Researcher: The target is a bacterial acetyltransferase of the GNAT family, with this sequence: MYYAVVNILDYIELIGEESVVDVLSGFSCPKNKEIENFVRNNAVEFAKRKMSITYLLLDEYSRVLAIFAITHKAVQIWGKNLSSTLQKKIQRYAQKNEKTDEYALSAFLIGQFGKNYQHKDAPVPDGGKMMEAVLTILKHVQREIGGGVVYLECEEKPELLNFYQNEKNRFRKFGERLSEKENVNYIQMLRIL

The starting design is a 63-residue minibinder: MIITFFELPEYDEADADEIAEDLRRRGINVKVRPQGRGSVMLIFESPEDARKFERLLREERRR

The predicted pose of the binder on its target:
Amino acid sequence: MYYAVVNILDYIELIGEESVVDVLSGFSCPKNKEIENFVRNNAVEFAKRKMSITYLLLDEYSRVLAIFAITHKAVQIWGKNLSSTLQKKIQRYAQKNEKTDEYALSAFLIGQFGKNYQHKDAPVPDGGKMMEAVLTILKHVQREIGGGVVYLECEEKPELLNFYQNEKNRFRKFGERLSEKENVNYIQMLRIL
Amino acid sequence: MIITFFELPEYDEADADEIAEDLRRRGINVKVRPQGRGSVMLIFESPEDARKFERLLREERRR
Repeated sequence: MYYAVVNILDYIELIGEESVVDVLSGFSCPKNKEIENFVRNNAVEFAKRKMSITYLLLDEYSRVLAIFAITHKAVQIWGKNLSSTLQKKIQRYAQKNEKTDEYALSAFLIGQFGKNYQHKDAPVPDGGKMMEAVLTILKHVQREIGGGVVYLECEEKPELLNFYQNEKNRFRKFGERLSEKENVNYIQMLRIL
Repeated sequence: MIITFFELPEYDEADADEIAEDLRRRGINVKVRPQGRGSVMLIFESPEDARKFERLLREERRR
């Protein structure tokens, strides 16, 4: 069995934008409608504008098994939310504002991370392998432009928290955010790259 | 850089160094990271090496 991690911009060059849009129109994620909507309606446009780059996990039959999207974003991190060890590592990339006890830095963001449920008979991709691909790409980018902090936001669900915070992935909570548009509370988590 | 995952169900364990050496002998530059249970992650520095691997894989499967 063979899977490829394909930058959506490269896929557009390969089969054309209209074909990529058509392929992504079938993406299904019942567990997370925001990911489903992003892939179906925004992924191509965001990538063309260089706002966020979506990667497709394709099988041997060119079925989309999963996606993730990566970008960079300014983030404020309250020092009280971090262990002393983690603060020491973050200080390589940002100085703490002593008045607010906050770090302000540009971080890599995993904006989307999800499996496609469209293909009932397709193999289920391993989330750990998907994350390793994300981190490998980010280390490659880091070699070219720097940066050392990666963050993401997920719903407060035990299975998601356990996955991201496990020994391999090593994400740690640094905050929460209420999305009034989605009416969802997100847990904000980071790790050092 | 091009990342692929390759599963070799006939192997009881992946030998990443052996796989990398075999591909290098065939003119394919690749980093190989084991993923357990005969699974590997392949990291190609060039699209040409990834295409060479795909052709090799198709040829081996037709045998």

Where does it sit?

Modeller: Its first strand pairs with the target's N-terminal strand, with binder I3, F5 and E7 making backbone hydrogen bonds to target V5, Y3 and M1. The binder's sheet also covers the target helix running through K129 to H140, while its second helix meets target Y2. Every structure here, and every gain, loss or tie, is a computational estimate rather than a measurement.

Researcher: Each mutant is compared with the parent sequence, the leading design at that point. Would F53Y disrupt binding?

Modeller: Yes, predicted binding is severely disrupted. F53, in the binder's second helix, rests against target Y2, and with tyrosine there the complex cannot be placed reliably. The added hydroxyl may lack room or a polar partner.

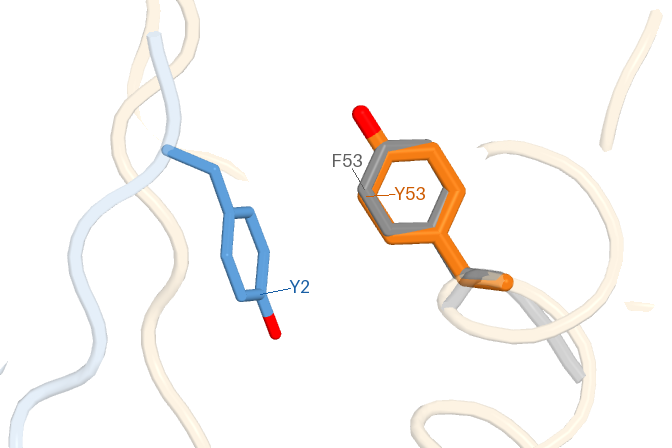
F53Y near target Y2, overlaid on the parent's pose, with the old side chain gray, the new one orange and target residues blue. Throughout, dashed lines are the polar contacts of just the one model drawn; only those that persist from model to model count as bonds in the text.

Researcher: Verdict on I3A, R33E and E54A together?

Modeller: Detrimental in the prediction, with no dependable pose. Binder I3 lies against target V5, A133, T136 and I137, while binder R33 and E54 hydrogen-bond to target T136 and Y2. Alanine could leave a hydrophobic gap, but the three swaps can't be judged separately.

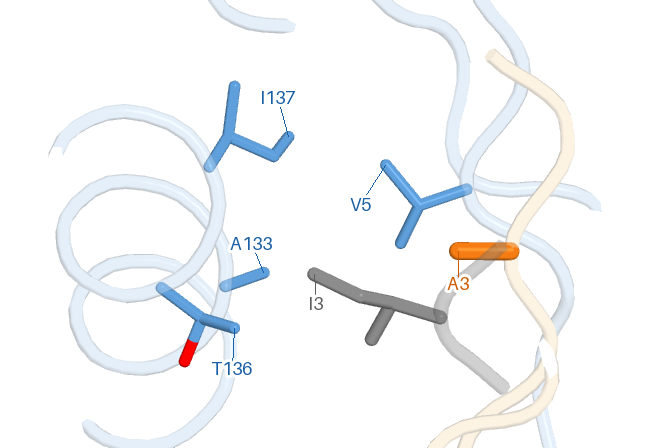
I3A with target V5, A133, T136 and I137.

Researcher: Does the M1N, I3W mutant lose affinity?

Modeller: Yes, predicted affinity falls sharply, and the binder's position becomes uncertain. Its N-terminal M1 normally covers target T136, I137 and H140, next to I3. Asparagine may be too polar for that patch, or tryptophan too bulky.

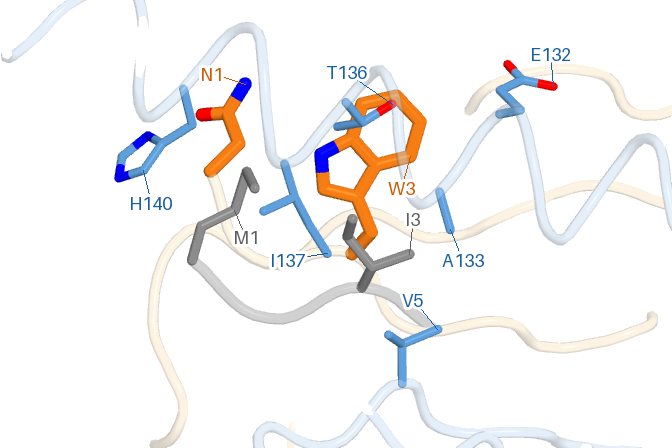
I3W and M1N overlaid on the parent's pose, with target V5, A133, T136, I137 and H140.

Researcher: Would R61Y disrupt binding?

Modeller: No, modelled binding looks undisturbed. R61, near the end of the binder's second helix, forms a salt bridge with target E60, whereas tyrosine only grazes target M1. The bridge seems dispensable, and the parent sequence stays.

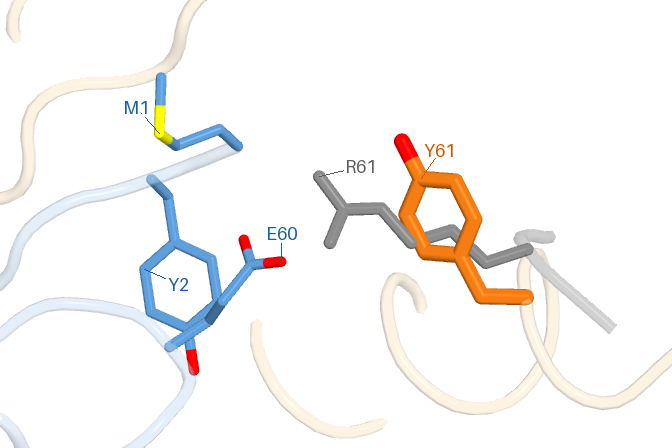
R61Y with target M1, Y2 and E60.

Researcher: Verdict on R61D?

Modeller: Predicted to be neutral, so it isn't adopted. Aspartate reverses the charge and makes no lasting contact with the target. As with tyrosine, losing the bridge to target E60 costs little, perhaps because water competes for such peripheral charges.

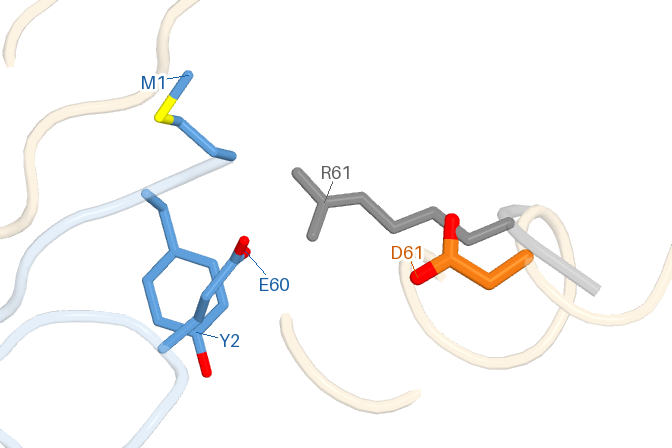
R61D with target M1, Y2 and E60.

Researcher: Does the E7D mutant lose affinity?

Modeller: No, it gains predicted affinity and becomes the parent sequence. On the binder's first strand, aspartate keeps the backbone bond to target M1 and the salt bridge with K129. Its contact with target Y3 goes, as does binder I3's with A133. The contacts don't explain the gain, though a shorter side chain may be easier to hold still.

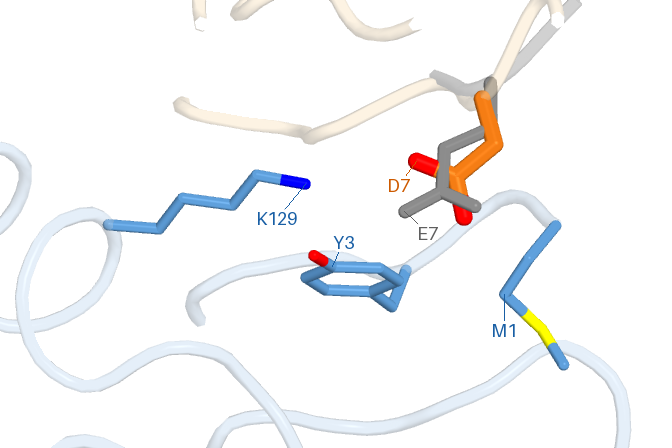
E7D with target M1, Y3 and K129.

Researcher: Would F6L disrupt binding?

Modeller: No, it enhances predicted binding and is carried forward. Leucine touches target Y2 just as phenylalanine does, and binder T4, on the same face of the strand, gains a hydrogen bond to Y2. The smaller side chain may let that tyrosine settle more comfortably.

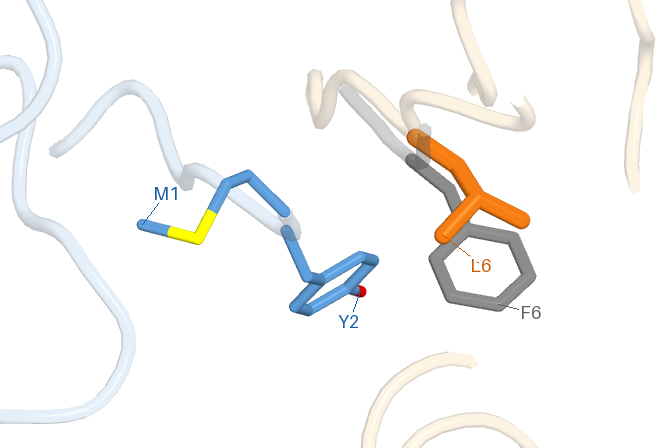
F6L with target M1 and Y2.

Researcher: Verdict on F5Y with R61K?

Modeller: Strongly detrimental by prediction, leaving no trustworthy pose. Binder F5 nestles among target Y3, L57, K129 and A133. Since binder position 61 tolerates more drastic swaps than lysine, I suspect the new hydroxyl in that largely hydrophobic pocket, though F5Y isn't tested alone.

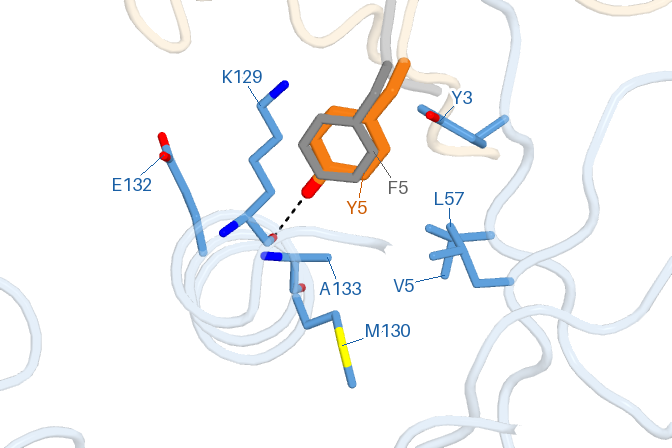
F5Y with target Y3, V5, L57, K129 and A133.

Researcher: Does the S39K, L42A, R61E mutant lose affinity?

Modeller: Yes, the expected loss is large, and the binder finds no settled position. On its third strand, S39 hydrogen-bonds to target K129, which a lysine could repel. Binder L42 only brushes target Y2, but might support the fold. R61E removes the bridge to target E60, which seems expendable. No single cause is established.

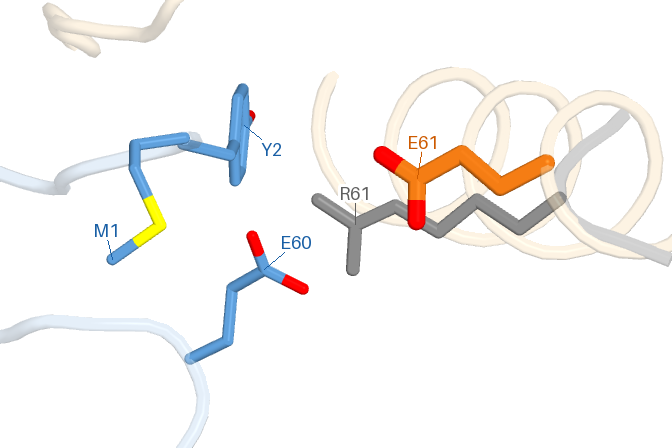
R61E overlaid on the parent's pose, with target M1, Y2 and E60.

Researcher: Would F5V with D7E disrupt binding?

Modeller: Yes, modelled binding suffers badly. Valine keeps the backbone bond and contact with target Y3 but no longer reaches target L57, K129 or A133. Binder T4 and F53 also lose contacts, despite gains along the target helix. An underfilled pocket is plausible, but D7E also undoes a favorable swap, even with its K129 bridge intact.

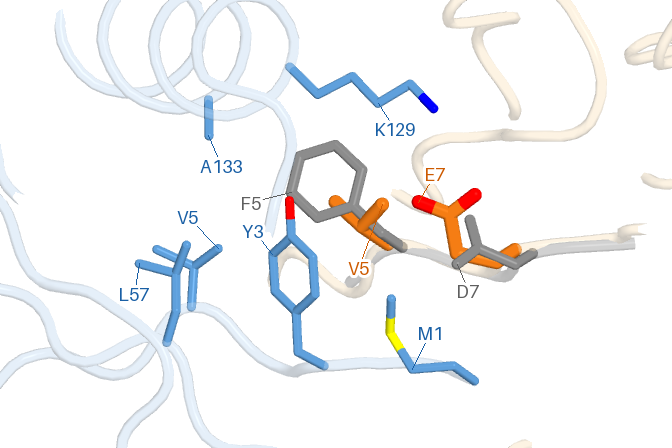
F5V and D7E with target M1, Y3, V5, L57, K129 and A133.

Researcher: Verdict on R33S with Q35H?

Modeller: Neutral as computed, so the parent sequence stands. On the binder's second strand, serine gives up the hydrogen bond to target T136. Histidine improves on glutamine's glancing contact, lying against target G128, K129 and E132 and hydrogen-bonding to E132. Binder S39 and E54 lose their hydrogen bonds, so gains and losses may cancel.

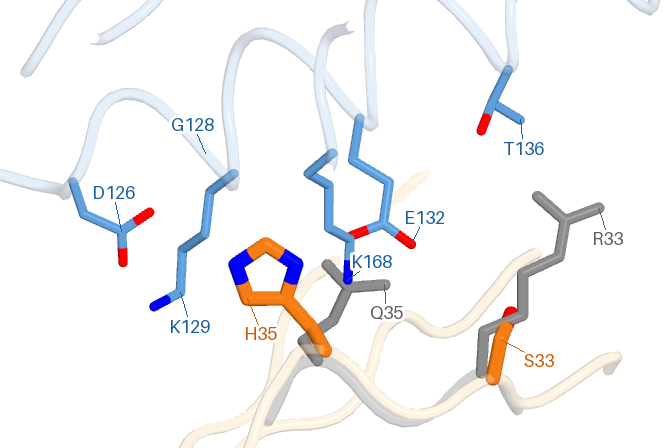
Q35H and R33S with target G128, K129, E132 and T136.

Researcher: Does the A50Y mutant lose affinity?

Modeller: Yes, predicted affinity drops steeply. Alanine, in the binder's second helix, has no regular target contact, while tyrosine reaches target A4. However, binder T4 loses both its contact with A4 and its hydrogen bond to Y2, and binder D7 loosens against M1. The ring probably crowds the paired strands.

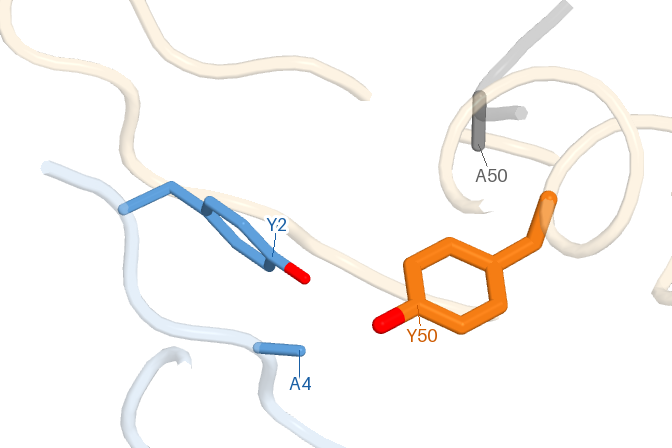
A50Y with target Y2 and A4.

Researcher: Would I3L, D7E and S39D together disrupt binding?

Modeller: Yes, severely, according to the prediction. Leucine keeps isoleucine's contacts and adds target A133, and the salt bridge with target K129 passes from binder position 7 to D39. Binder T4 loses its Y2 bond and A4 contact. These contacts don't readily explain so large a drop, though leucine generally favors strands less than isoleucine does.

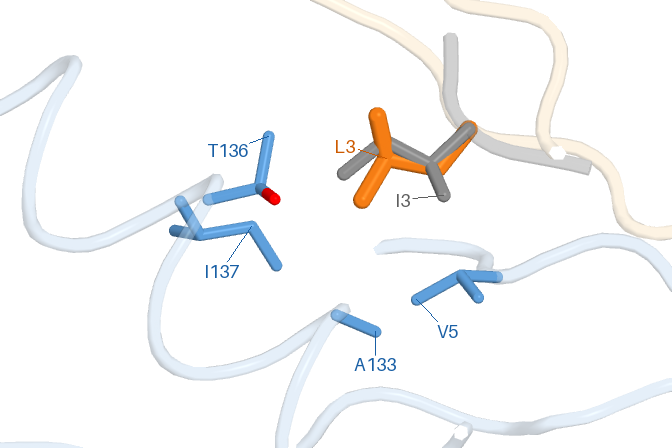
I3L with target V5, A133, T136 and I137.

Researcher: Verdict on L6F with M41S?

Modeller: Predicted neutral and not retained, although the binder moves. Its F6 now pairs with target Y3 and its T4 with V5, suggesting that the strand slips by one residue. Binder M1 leaves target T136, I137 and H140 for D10 and L14. On the third strand, S41 hydrogen-bonds to target H140, where methionine touched E132. A similar outcome can conceal a different interface.

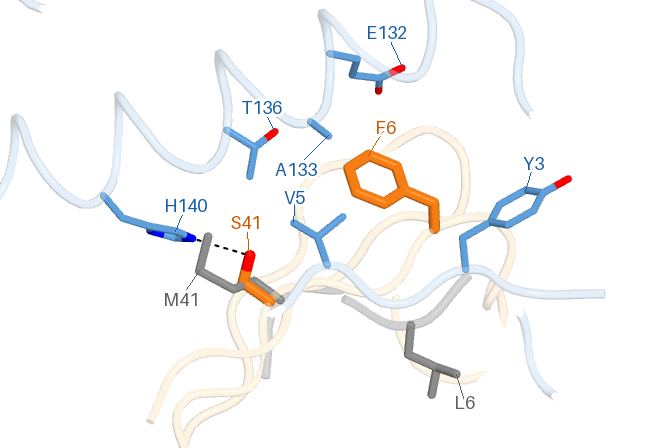
L6F and M41S, with the old binder overlaid on the new pose, beside target Y3, V5, E132, A133 and H140.

Researcher: Does the I2V, S39E, L57Y mutant lose affinity?

Modeller: No, computed affinity rises, and this becomes the parent sequence. Binder V2 touches target V6, where isoleucine had no stable contact. E39 replaces serine's hydrogen bond to target K129 with a salt bridge and also meets target M1, while binder Y57 keeps leucine's contact with Y2. Some contacts fade, including binder T4's bond to Y2. The charge pairing may help, but D39 forms it too in a much poorer mutant, so credit belongs to the set.

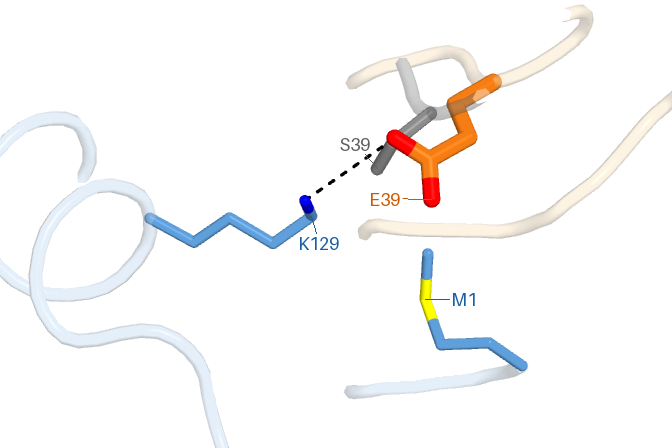
S39E with target M1 and K129.

Researcher: Would L6K, D7Q and I43M together disrupt binding?

Modeller: Yes, predicted binding collapses, with no reliable pose. Lysine puts a charge where binder L6 meets target Y2. Glutamine removes the charge of binder D7, which hydrogen-bonds to target M1, and flexible methionine replaces the third strand's I43 against target T136. Any of these could contribute.

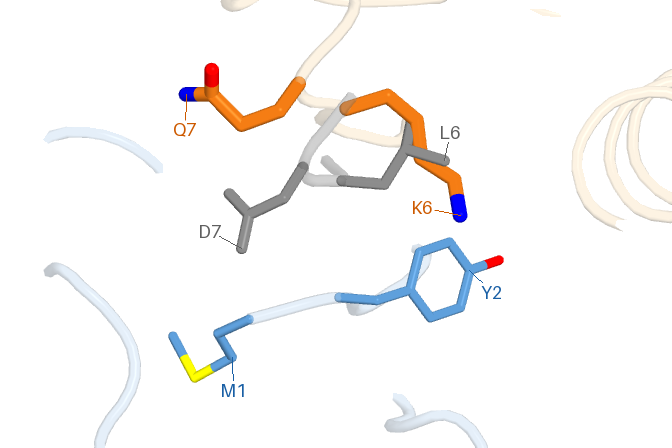
L6K and D7Q with target M1 and Y2.

Researcher: Verdict on T4I with I19L?

Modeller: Beneficial in the prediction, and both swaps stay. Binder I4 touches target A4 as well as Y2, plausibly because isoleucine keeps threonine's strand-friendly branching while adding hydrophobic surface. Position 19, in the binder's first helix, stays off the interface, though it could act through the fold. Binder E45, E54 and R61 also pick up target H140, Y2 and E60, respectively, while binder R51 leaves L14.

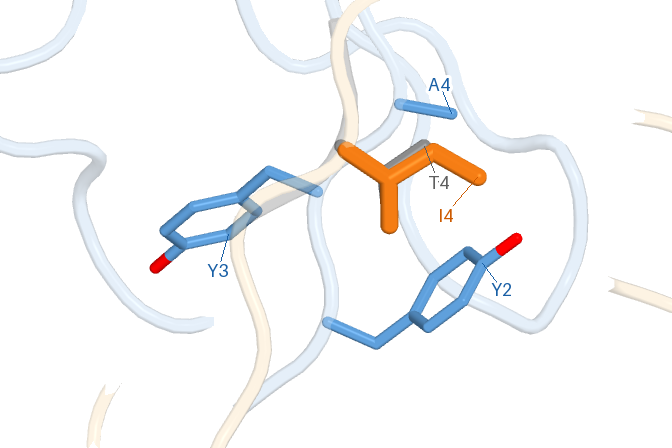
T4I with target Y2, Y3 and A4.

Researcher: Which design comes out best overall?

Modeller: That last mutant, which carries I2V, T4I, F6L, E7D, I19L, S39E and L57Y. It is predicted to be far better than the start, with a confidently modelled interface.

Its sequence is: MVIIFLDLPEYDEADADELAEDLRRRGINVKVRPQGRGEVMLIFESPEDARKFERLYREERRR

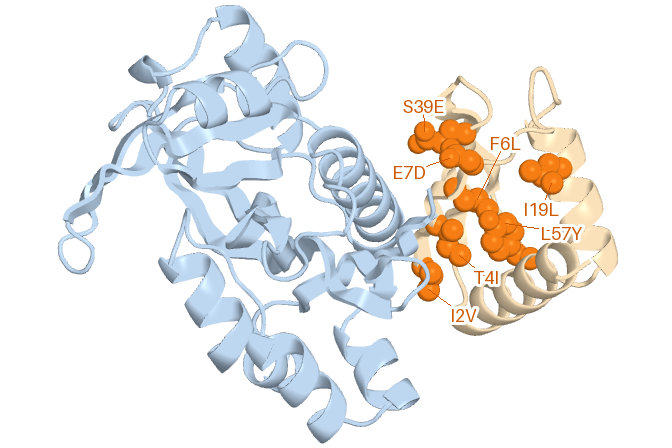
The final complex, with the target pale blue, the binder pale orange and side chains that differ from the start as orange spheres.

Researcher: What does this target want from a binder?

Modeller: The predictions favor a strand whose backbone pairs with target V5, Y3 and M1 through binder positions 3, 5 and 7. On the face toward the target helix, they favor methionine at 1, isoleucine at 3 and phenylalanine at 5, although the evidence comes from combined swaps. Aspartate does better than glutamate at 7.

Around target Y2, they favor leucine at binder position 6 and phenylalanine at 53, with isoleucine at 4 and tyrosine at 57 in the best design. That design also offers target K129 a glutamate from position 39 and covers T136 with M41 and I43. Binder position 61 looks permissive.

The predictions argue against tyrosine at binder positions 50 and 53. More tentatively, they argue against shrinking or enlarging 3 and 5, or putting lysine at 6 or 39. An added contact is no help if it appears to crowd the paired strands.